# Fitting a minibinder to a lasso peptide biosynthesis B2 protein

How can a small helical protein cover greasy side chains while satisfying the charges and backbone groups beside them? That is the problem posed by this site on the lasso peptide biosynthesis B2 protein from Paenibacillus sp., where leucines and isoleucines lie among lysines and arginines.

Target sequence: MRRTDADGAASVWMRAVCAALAIWAALPFAKLPALLRRIEAERAAEPVPEPLLKRRIDAANKLSRFPLFVIRNNCLKRSLLLYYTLLISGVRGVRIHIGVHKRDEKLDGHAWLTVGGDVFADTEEFVSKYRVIYSSGENGT

Starting binder, 74 residues: MFEKIIEKAEEVLKKVKNEEEKFKLKNYFFPYLENPSEDETVESPLTQLYVYFDEDELSDEIQELYLFLYDNLN

Here is the predicted structure of the unmutated complex.
């Protein structure tokens, strides 16, 4: 690292693109717990400065919404990219959740994150209708 | 219960008309069911089905499989 994690916008974008491609391409071929363990292995020991964290989150959100890179099942793919992004930035208490909601003989699925138990980048009202069927493990930090 | 899940998934596969959904069942979901993790106790077939199948318009046949798995959660 030439400079610390405060490197410029191009470095933030390249990291986000590489992570998105790697994670999203692996998704159909991996069992979810194994994929999450690989992502968790990249966890940073120390938090990055808030401006760098904000830039990384912004890049991840834009990649998840950009039409040319939009892949089906956006909420899970977005949640996985944000999960990675928060972990490499040293944010603690991050969990990914998957829930289901049964309505009119149909099952609807959703994926989201919590940070310290608080819903992240989603609303409590929206996620509260889902029954959680999977949550990532957290090693106590 | 895995035997019943495999039996149900085979029944659904015979009904599915969408070629992408057939491909995902044959190449993603069935291999998952037939290759149990040596120490995996926290994953569920319903979770992996969600991972493999997208959210938008799922066929009625795939929804049948979803509901079967949901009803067998407990």
């Amino acid at each position: 690292m030439r400079r610390t994690d405060a490197d410029g916008a191009a470095s933030v974008w390249m990291r986000a693109v590489c992570a998105a491609l790697a994670i999203w391409a692996a998704l159909p071929f991996a069992k979810l717990p194994a994929l999450l363990r690989r992502i968790e292995a990249e966890r940073a020991a120390e938090p990055v400065p808030e401006p760098l964290l904000k830039r990384r989150i912004d890049a991840a959100n834009k990649l998840s919404r950009f039409p040319l890179f939009v892949i089906r099942n956006n909420c899970l793919k977005r949640s996985l990219l944000l999960y990675y992004t928060l972990l490499i930035s040293g944010v603690r208490g991050v969990r990914i959740h998957i829930g289901v909601h049964k309505r009119d003989e149909k099952l609807d699925g959703h994926a989201w994150l919590t940070v310290g138990g608080d819903v992240f980048a989603d609303t409590e009202e929206f996620v509260s209708k889902y029954r959680v069927i999977y949550s990532s493990g957290e090693n106590g930090t | 219960m895995f035997e019943k899940i495999i039996e149900k998934a085979e029944e659904v596969l015979k009904k599915v008309k969408n070629e992408e959904e057939k491909f995902k069942l044959k190449n993603y979901f069935f291999p998952y069911l037939e290759n149990p993790s040596e120490d995996e106790t926290v994953e569920s077939p319903l979770t992996q089905l969600y991972v493999y199948f997208d959210e938008d318009e799922l066929s009625d046949e795939i929804q049948e499989l979803y509901l079967f798995l949901y009803d067998n959660l407990n």

All structures and binding outcomes here are computed, not measured. Each trial makes replacements in the template, the best binder so far, and is compared with it.

## 1. L46N and Y52W

Are L46N and Y52W, both in helix 3, likely to hurt the interaction? Yes, predicted binding falls sharply. In the template, L46 rests on target I133 and Y52 on target P28, but the variant has no reliable bound structure. Lost hydrophobic contact or added bulk could be responsible.

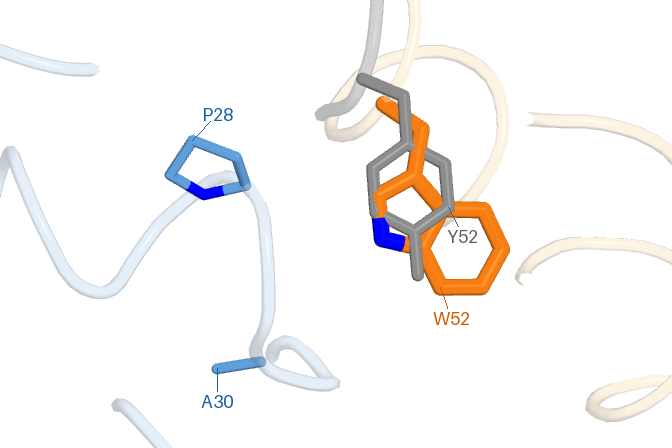
Y52W near target P28 and A30, with the old side chain gray, the new one orange and target residues blue. The close-ups each come from a single predicted structure, whose polar contacts are dashed; the text goes by what most predictions agree on, which may be fewer bonds.

## 2. Y50W and Y66L

Do Y50W in helix 3 and Y66L in helix 4 improve binding? No, predicted binding is on a par. W50 gives up tyrosine's hydrogen bond to target N73 but keeps L76, I98, G109 and H110 and adds C75 and A111, perhaps an even trade. L66 still touches target L107.

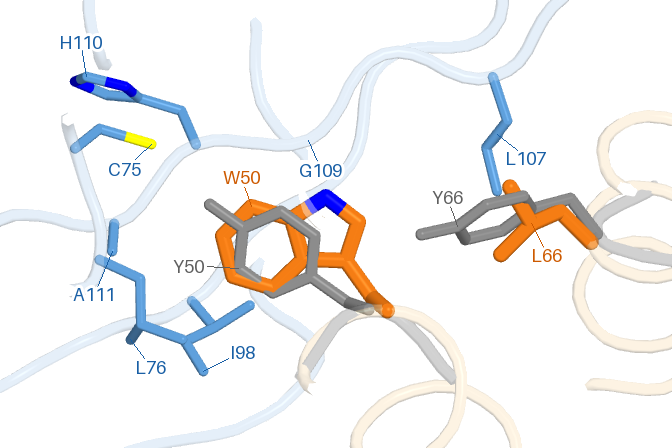
Y50W and Y66L with target C75, L76, I98, L107 and H110.

## 3. E43F and E55I

Do E43F in helix 3 and E55I in the following loop enhance affinity? No, computed affinity is comparable. Neither glutamate has much contact to lose. F43 reaches target L32, P33 and Y134, and I55 meets target D108, yet the extra packing brings no net gain.

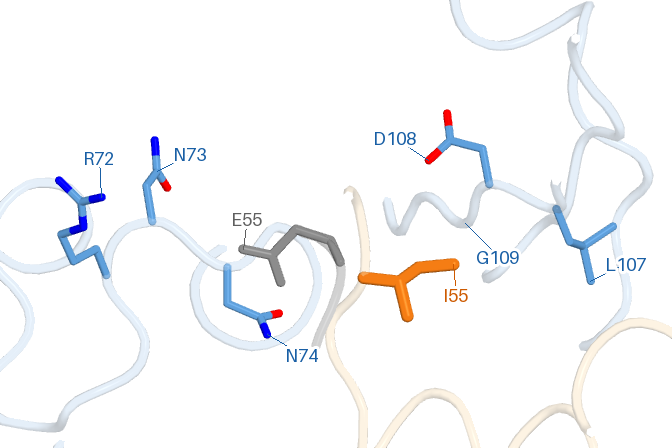
E55I near target R72, N74 and D108.

## 4. E10K and Y50R

Do E10K and Y50R make the binder stickier? No, it is predicted to be less sticky. Position 10, in helix 1, makes no lasting contact either way. R50 keeps only target G109 of tyrosine's partners, suggesting that a flexible, charged chain suits this largely nonpolar pocket poorly.

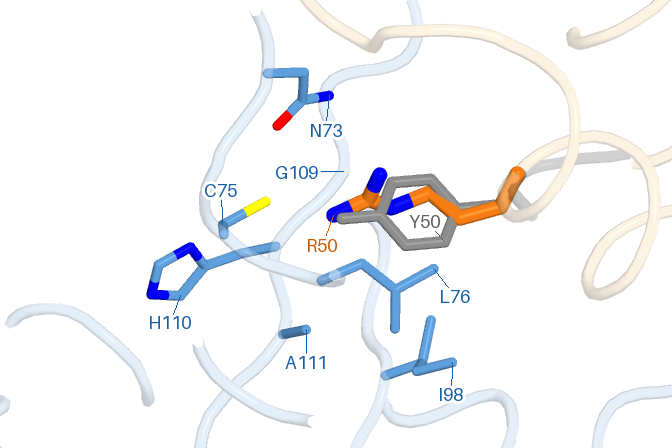
Y50R among target N73, L76, I98 and G109.

## 5. Q48E and Y50F

Would Q48E and Y50F in helix 3 harm the interaction? Yes, they are expected to weaken it. E48 retains the hydrogen bond to the backbone of target L32, while F50 stays in the pocket but loses the bond to target N73. The cost may lie in the new charge, the missing hydroxyl or both.

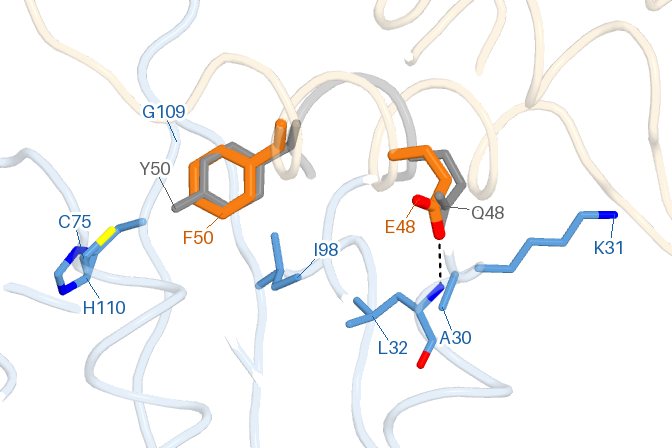
Q48E and Y50F with target K31, L32, I98 and H110.

## 6. Y28W and Q63Y

Is binding improved by Y28W in helix 2 and Q63Y in helix 4? No, modelled binding is about level. W28 keeps target P28 but loses F29. Y63 stays against target K106 without glutamine's hydrogen bond to the L107 backbone, so these lost contacts seem dispensable in this pairing.

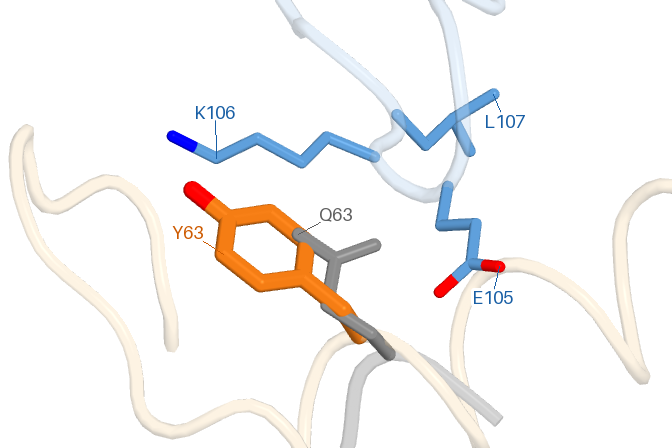
Q63Y beside target E105, K106 and L107.

## 7. Y66S

Does Y66S enhance affinity? Yes, predicted affinity rises, and this variant becomes the template. Tyrosine lies against target L107, which serine only grazes. Meanwhile, binder L46 gains L107, E43 reaches target I133, and Q48 adds a hydrogen bond to the backbone of target A30. A very small side chain may let helix 3 settle more closely.

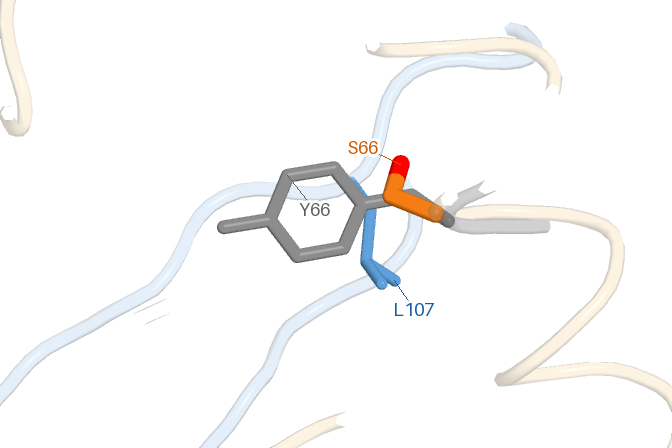
Y66S next to target L107.

## 8. Q63W and Y70I

Is the binder stickier with Q63W and Y70I in helix 4? No, it is predicted to be far less sticky. Q63's contacts with target K106 and L107, and Y70's with V100, K102 and L107, give way to an uncertain binding position. Position 63 has tolerated a ring before, which casts suspicion on Y70I without isolating it.

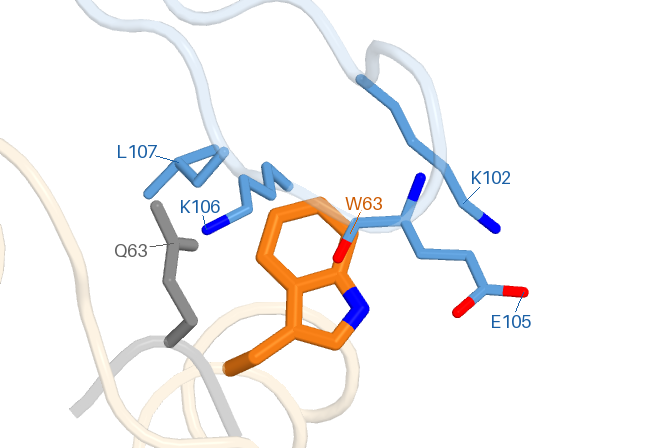
Q63W near target K102, E105, K106 and L107.

## 9. Q48M and E55L

Are Q48M and E55L likely to hurt? Yes, computed binding weakens. M48 touches target L32 but forfeits glutamine's hydrogen bonds to the A30 and L32 backbone. Position 55 moves from target N74 and C75 to G109 and H110. The lost bonds are a plausible cause, though two things change at once.

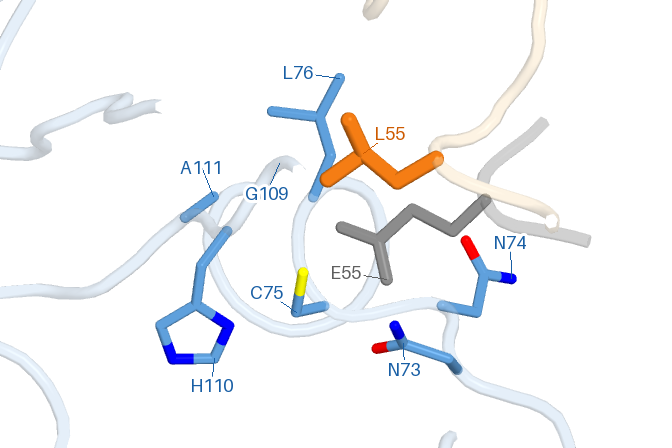
E55L with target N74, C75, G109 and H110.

## 10. Q48L

Does Q48L alone improve on the template? No, predicted binding declines steeply. Leucine loses both backbone hydrogen bonds and the contact with target K31, and finds no stable partner. This stretch of target backbone apparently needs a polar side chain opposite it.

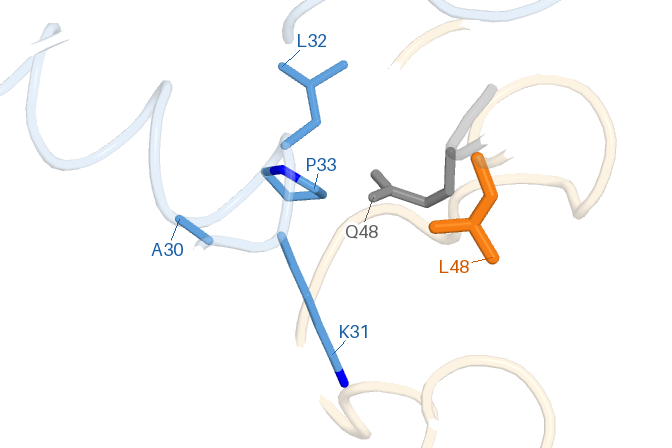
Q48L facing target A30, K31, L32 and P33.

## 11. T47I and E55F

Do T47I in helix 3 and E55F enhance affinity? Yes, modelled affinity is enhanced, and both join Y66S in the template. Threonine touches only target Y134, whereas isoleucine also reaches L32 and I133, a natural hydrophobic match. F55 leaves target N74 and C75 for L107 and D108, and binder Y28 gains target V70 and I71. Neither replacement can claim sole credit.

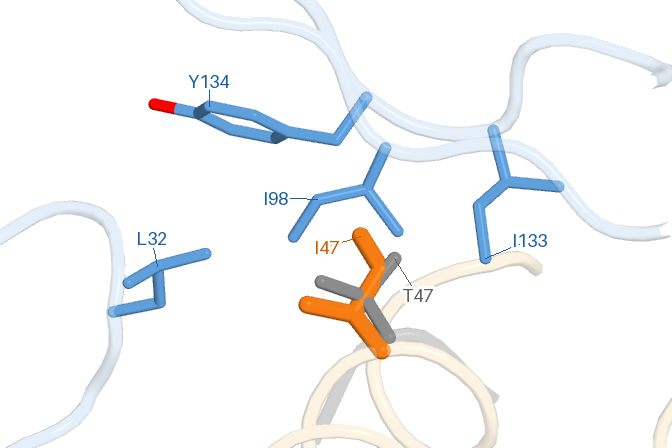
T47I among target L32, I98, I133 and Y134.

## 12. L73W

Does L73W, at the end of helix 4, make the binder stickier? No, far less sticky, by prediction. Tryptophan keeps leucine's contact with target R131 and adds I133, while binder S66 loses target L107. The large ring may displace the helix, though these contacts hardly explain so large a drop.

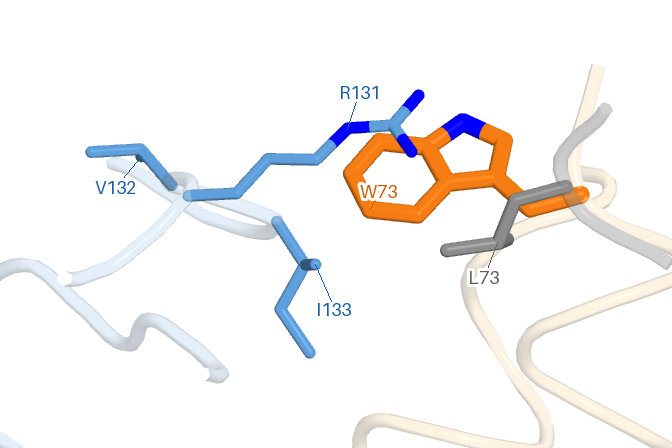
L73W beside target R131, V132 and I133.

## 13. D39A and D56E

Would the loop replacements D39A and D56E harm binding? Yes, they are predicted to. A39 loses a faint contact with target R37, while E56 swaps an unfavorable approach to target D108 for a salt bridge with R72. However, binder Y28 loses target V70 and I71, and Y50 loses a backbone hydrogen bond to target N73, possibly outweighing the better charge pairing.

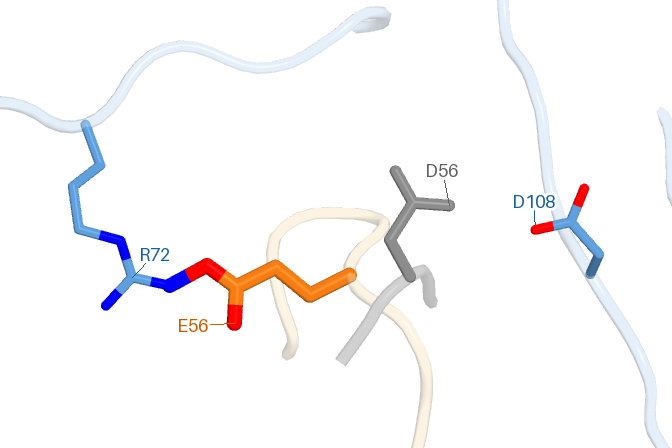
D56E with target R72 and D108.

## 14. L67K

Does L67K in helix 4 improve binding? No, computed binding declines. Lysine hydrogen-bonds to the backbone of target E105 but abandons leucine's packing on K102 and E105. Binder E20 also loses its salt bridge with target R72. A positive charge may be unwelcome so near the target's lysines.

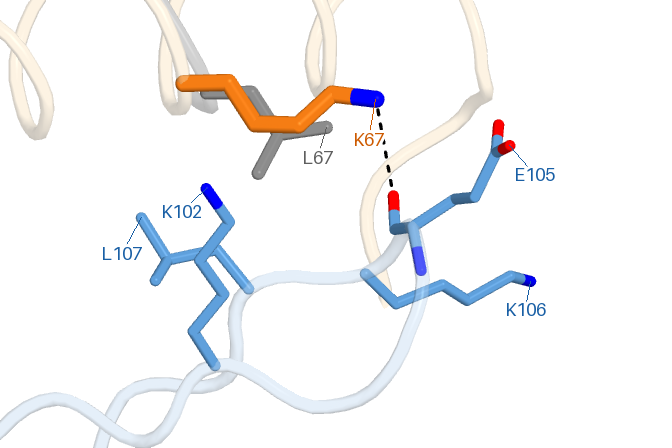
L67K near target K102, E105 and K106.

## 15. Y50W and Y70W

Do Y50W and Y70W enhance affinity? No, predicted affinity is greatly diminished. The binder shifts, and W50 loses tyrosine's hydrogen bonds to target N73 and A111 and its packing on L76. W70 trades target K102 for R131 and I133. Since an earlier template tolerates W50, the trouble may be W70 or the combined bulk.

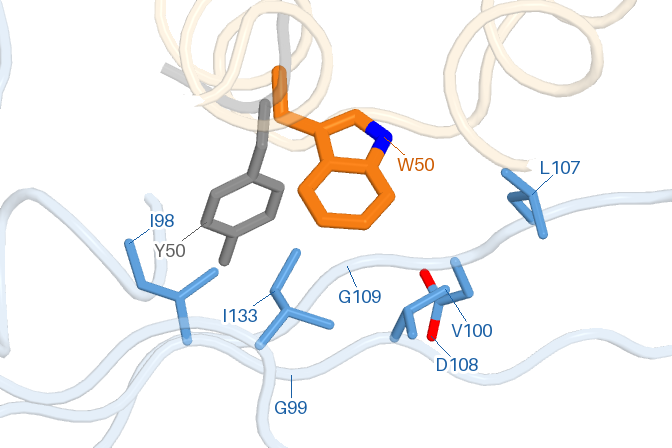
Y50W with target I98, V100, D108, G109 and I133.

## 16. Y32S and D39R

Are Y32S in helix 2 and D39R a stickier combination? No, the model predicts much weaker binding. Tyrosine packs against target K31, which serine scarcely reaches. R39 makes no lasting contact where aspartate brushes target R37. Uncovering the lysine's hydrocarbon stem could hurt, as could repulsion between the arginines.

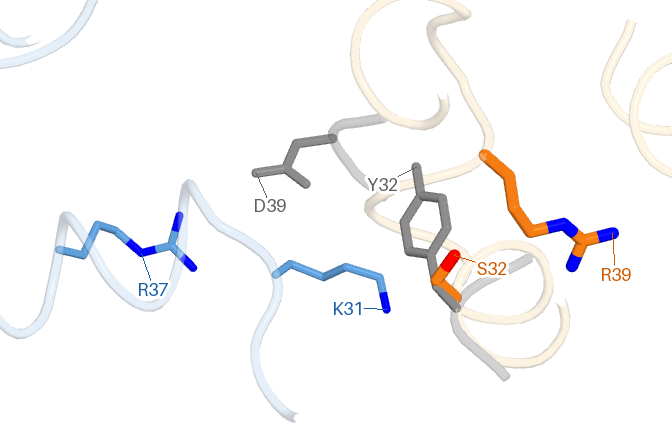
Y32S and D39R with target K31 and R37.

## 17. S66Y and Y70F

Are S66Y and Y70F likely to hurt the interaction? Yes, predicted binding drops sharply. Y66 touches target L107, and F70 keeps tyrosine's partners V100, K102 and L107, but binder Y28 loses target V70 and I71. Restoring bulk at 66 undoes an earlier gain, and losing the hydroxyl at 70 may add to the cost.

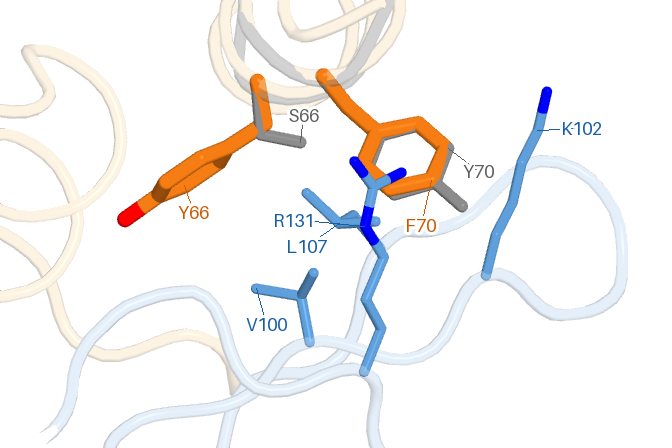
S66Y and Y70F with target V100, K102, L107 and R131.

## What this target wants

The best design comes from trial 11. It carries T47I, E55F and Y66S and is predicted to bind far better than the starting binder.

Final sequence: MFEKIIEKAEEVLKKVKNEEEKFKLKNYFFPYLENPSEDETVESPLIQLYVYFDFDELSDEIQELSLFLYDNLN

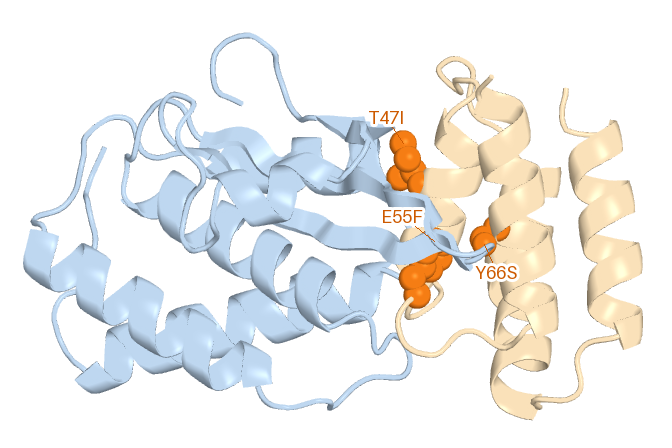
The final complex, with the target pale blue, the binder pale orange and side chains that differ from the start as orange spheres.

The predictions favor a hydrophobic face on helix 3, with binder L46, I47 and V51 covering target L32, L76, I133 and Y134, and F55 nearby against target L107. Within that face, they favor polar groups with partners: glutamine at 48 for the target's L32 backbone, and tyrosine at 50 to fill the pocket and bond to target N73.

Around it, they favor keeping binder Y32 against target K31, a small serine at 66, leucines at 67 and 73, and tyrosine at 70, although Y32 and Y70 are only ever changed alongside other residues. They disfavor nonpolar side chains at 48, positive charge at 50 or 67, and extra bulk at 66 or 73. An added contact or salt bridge is no guarantee of better predicted binding, especially when other contacts loosen.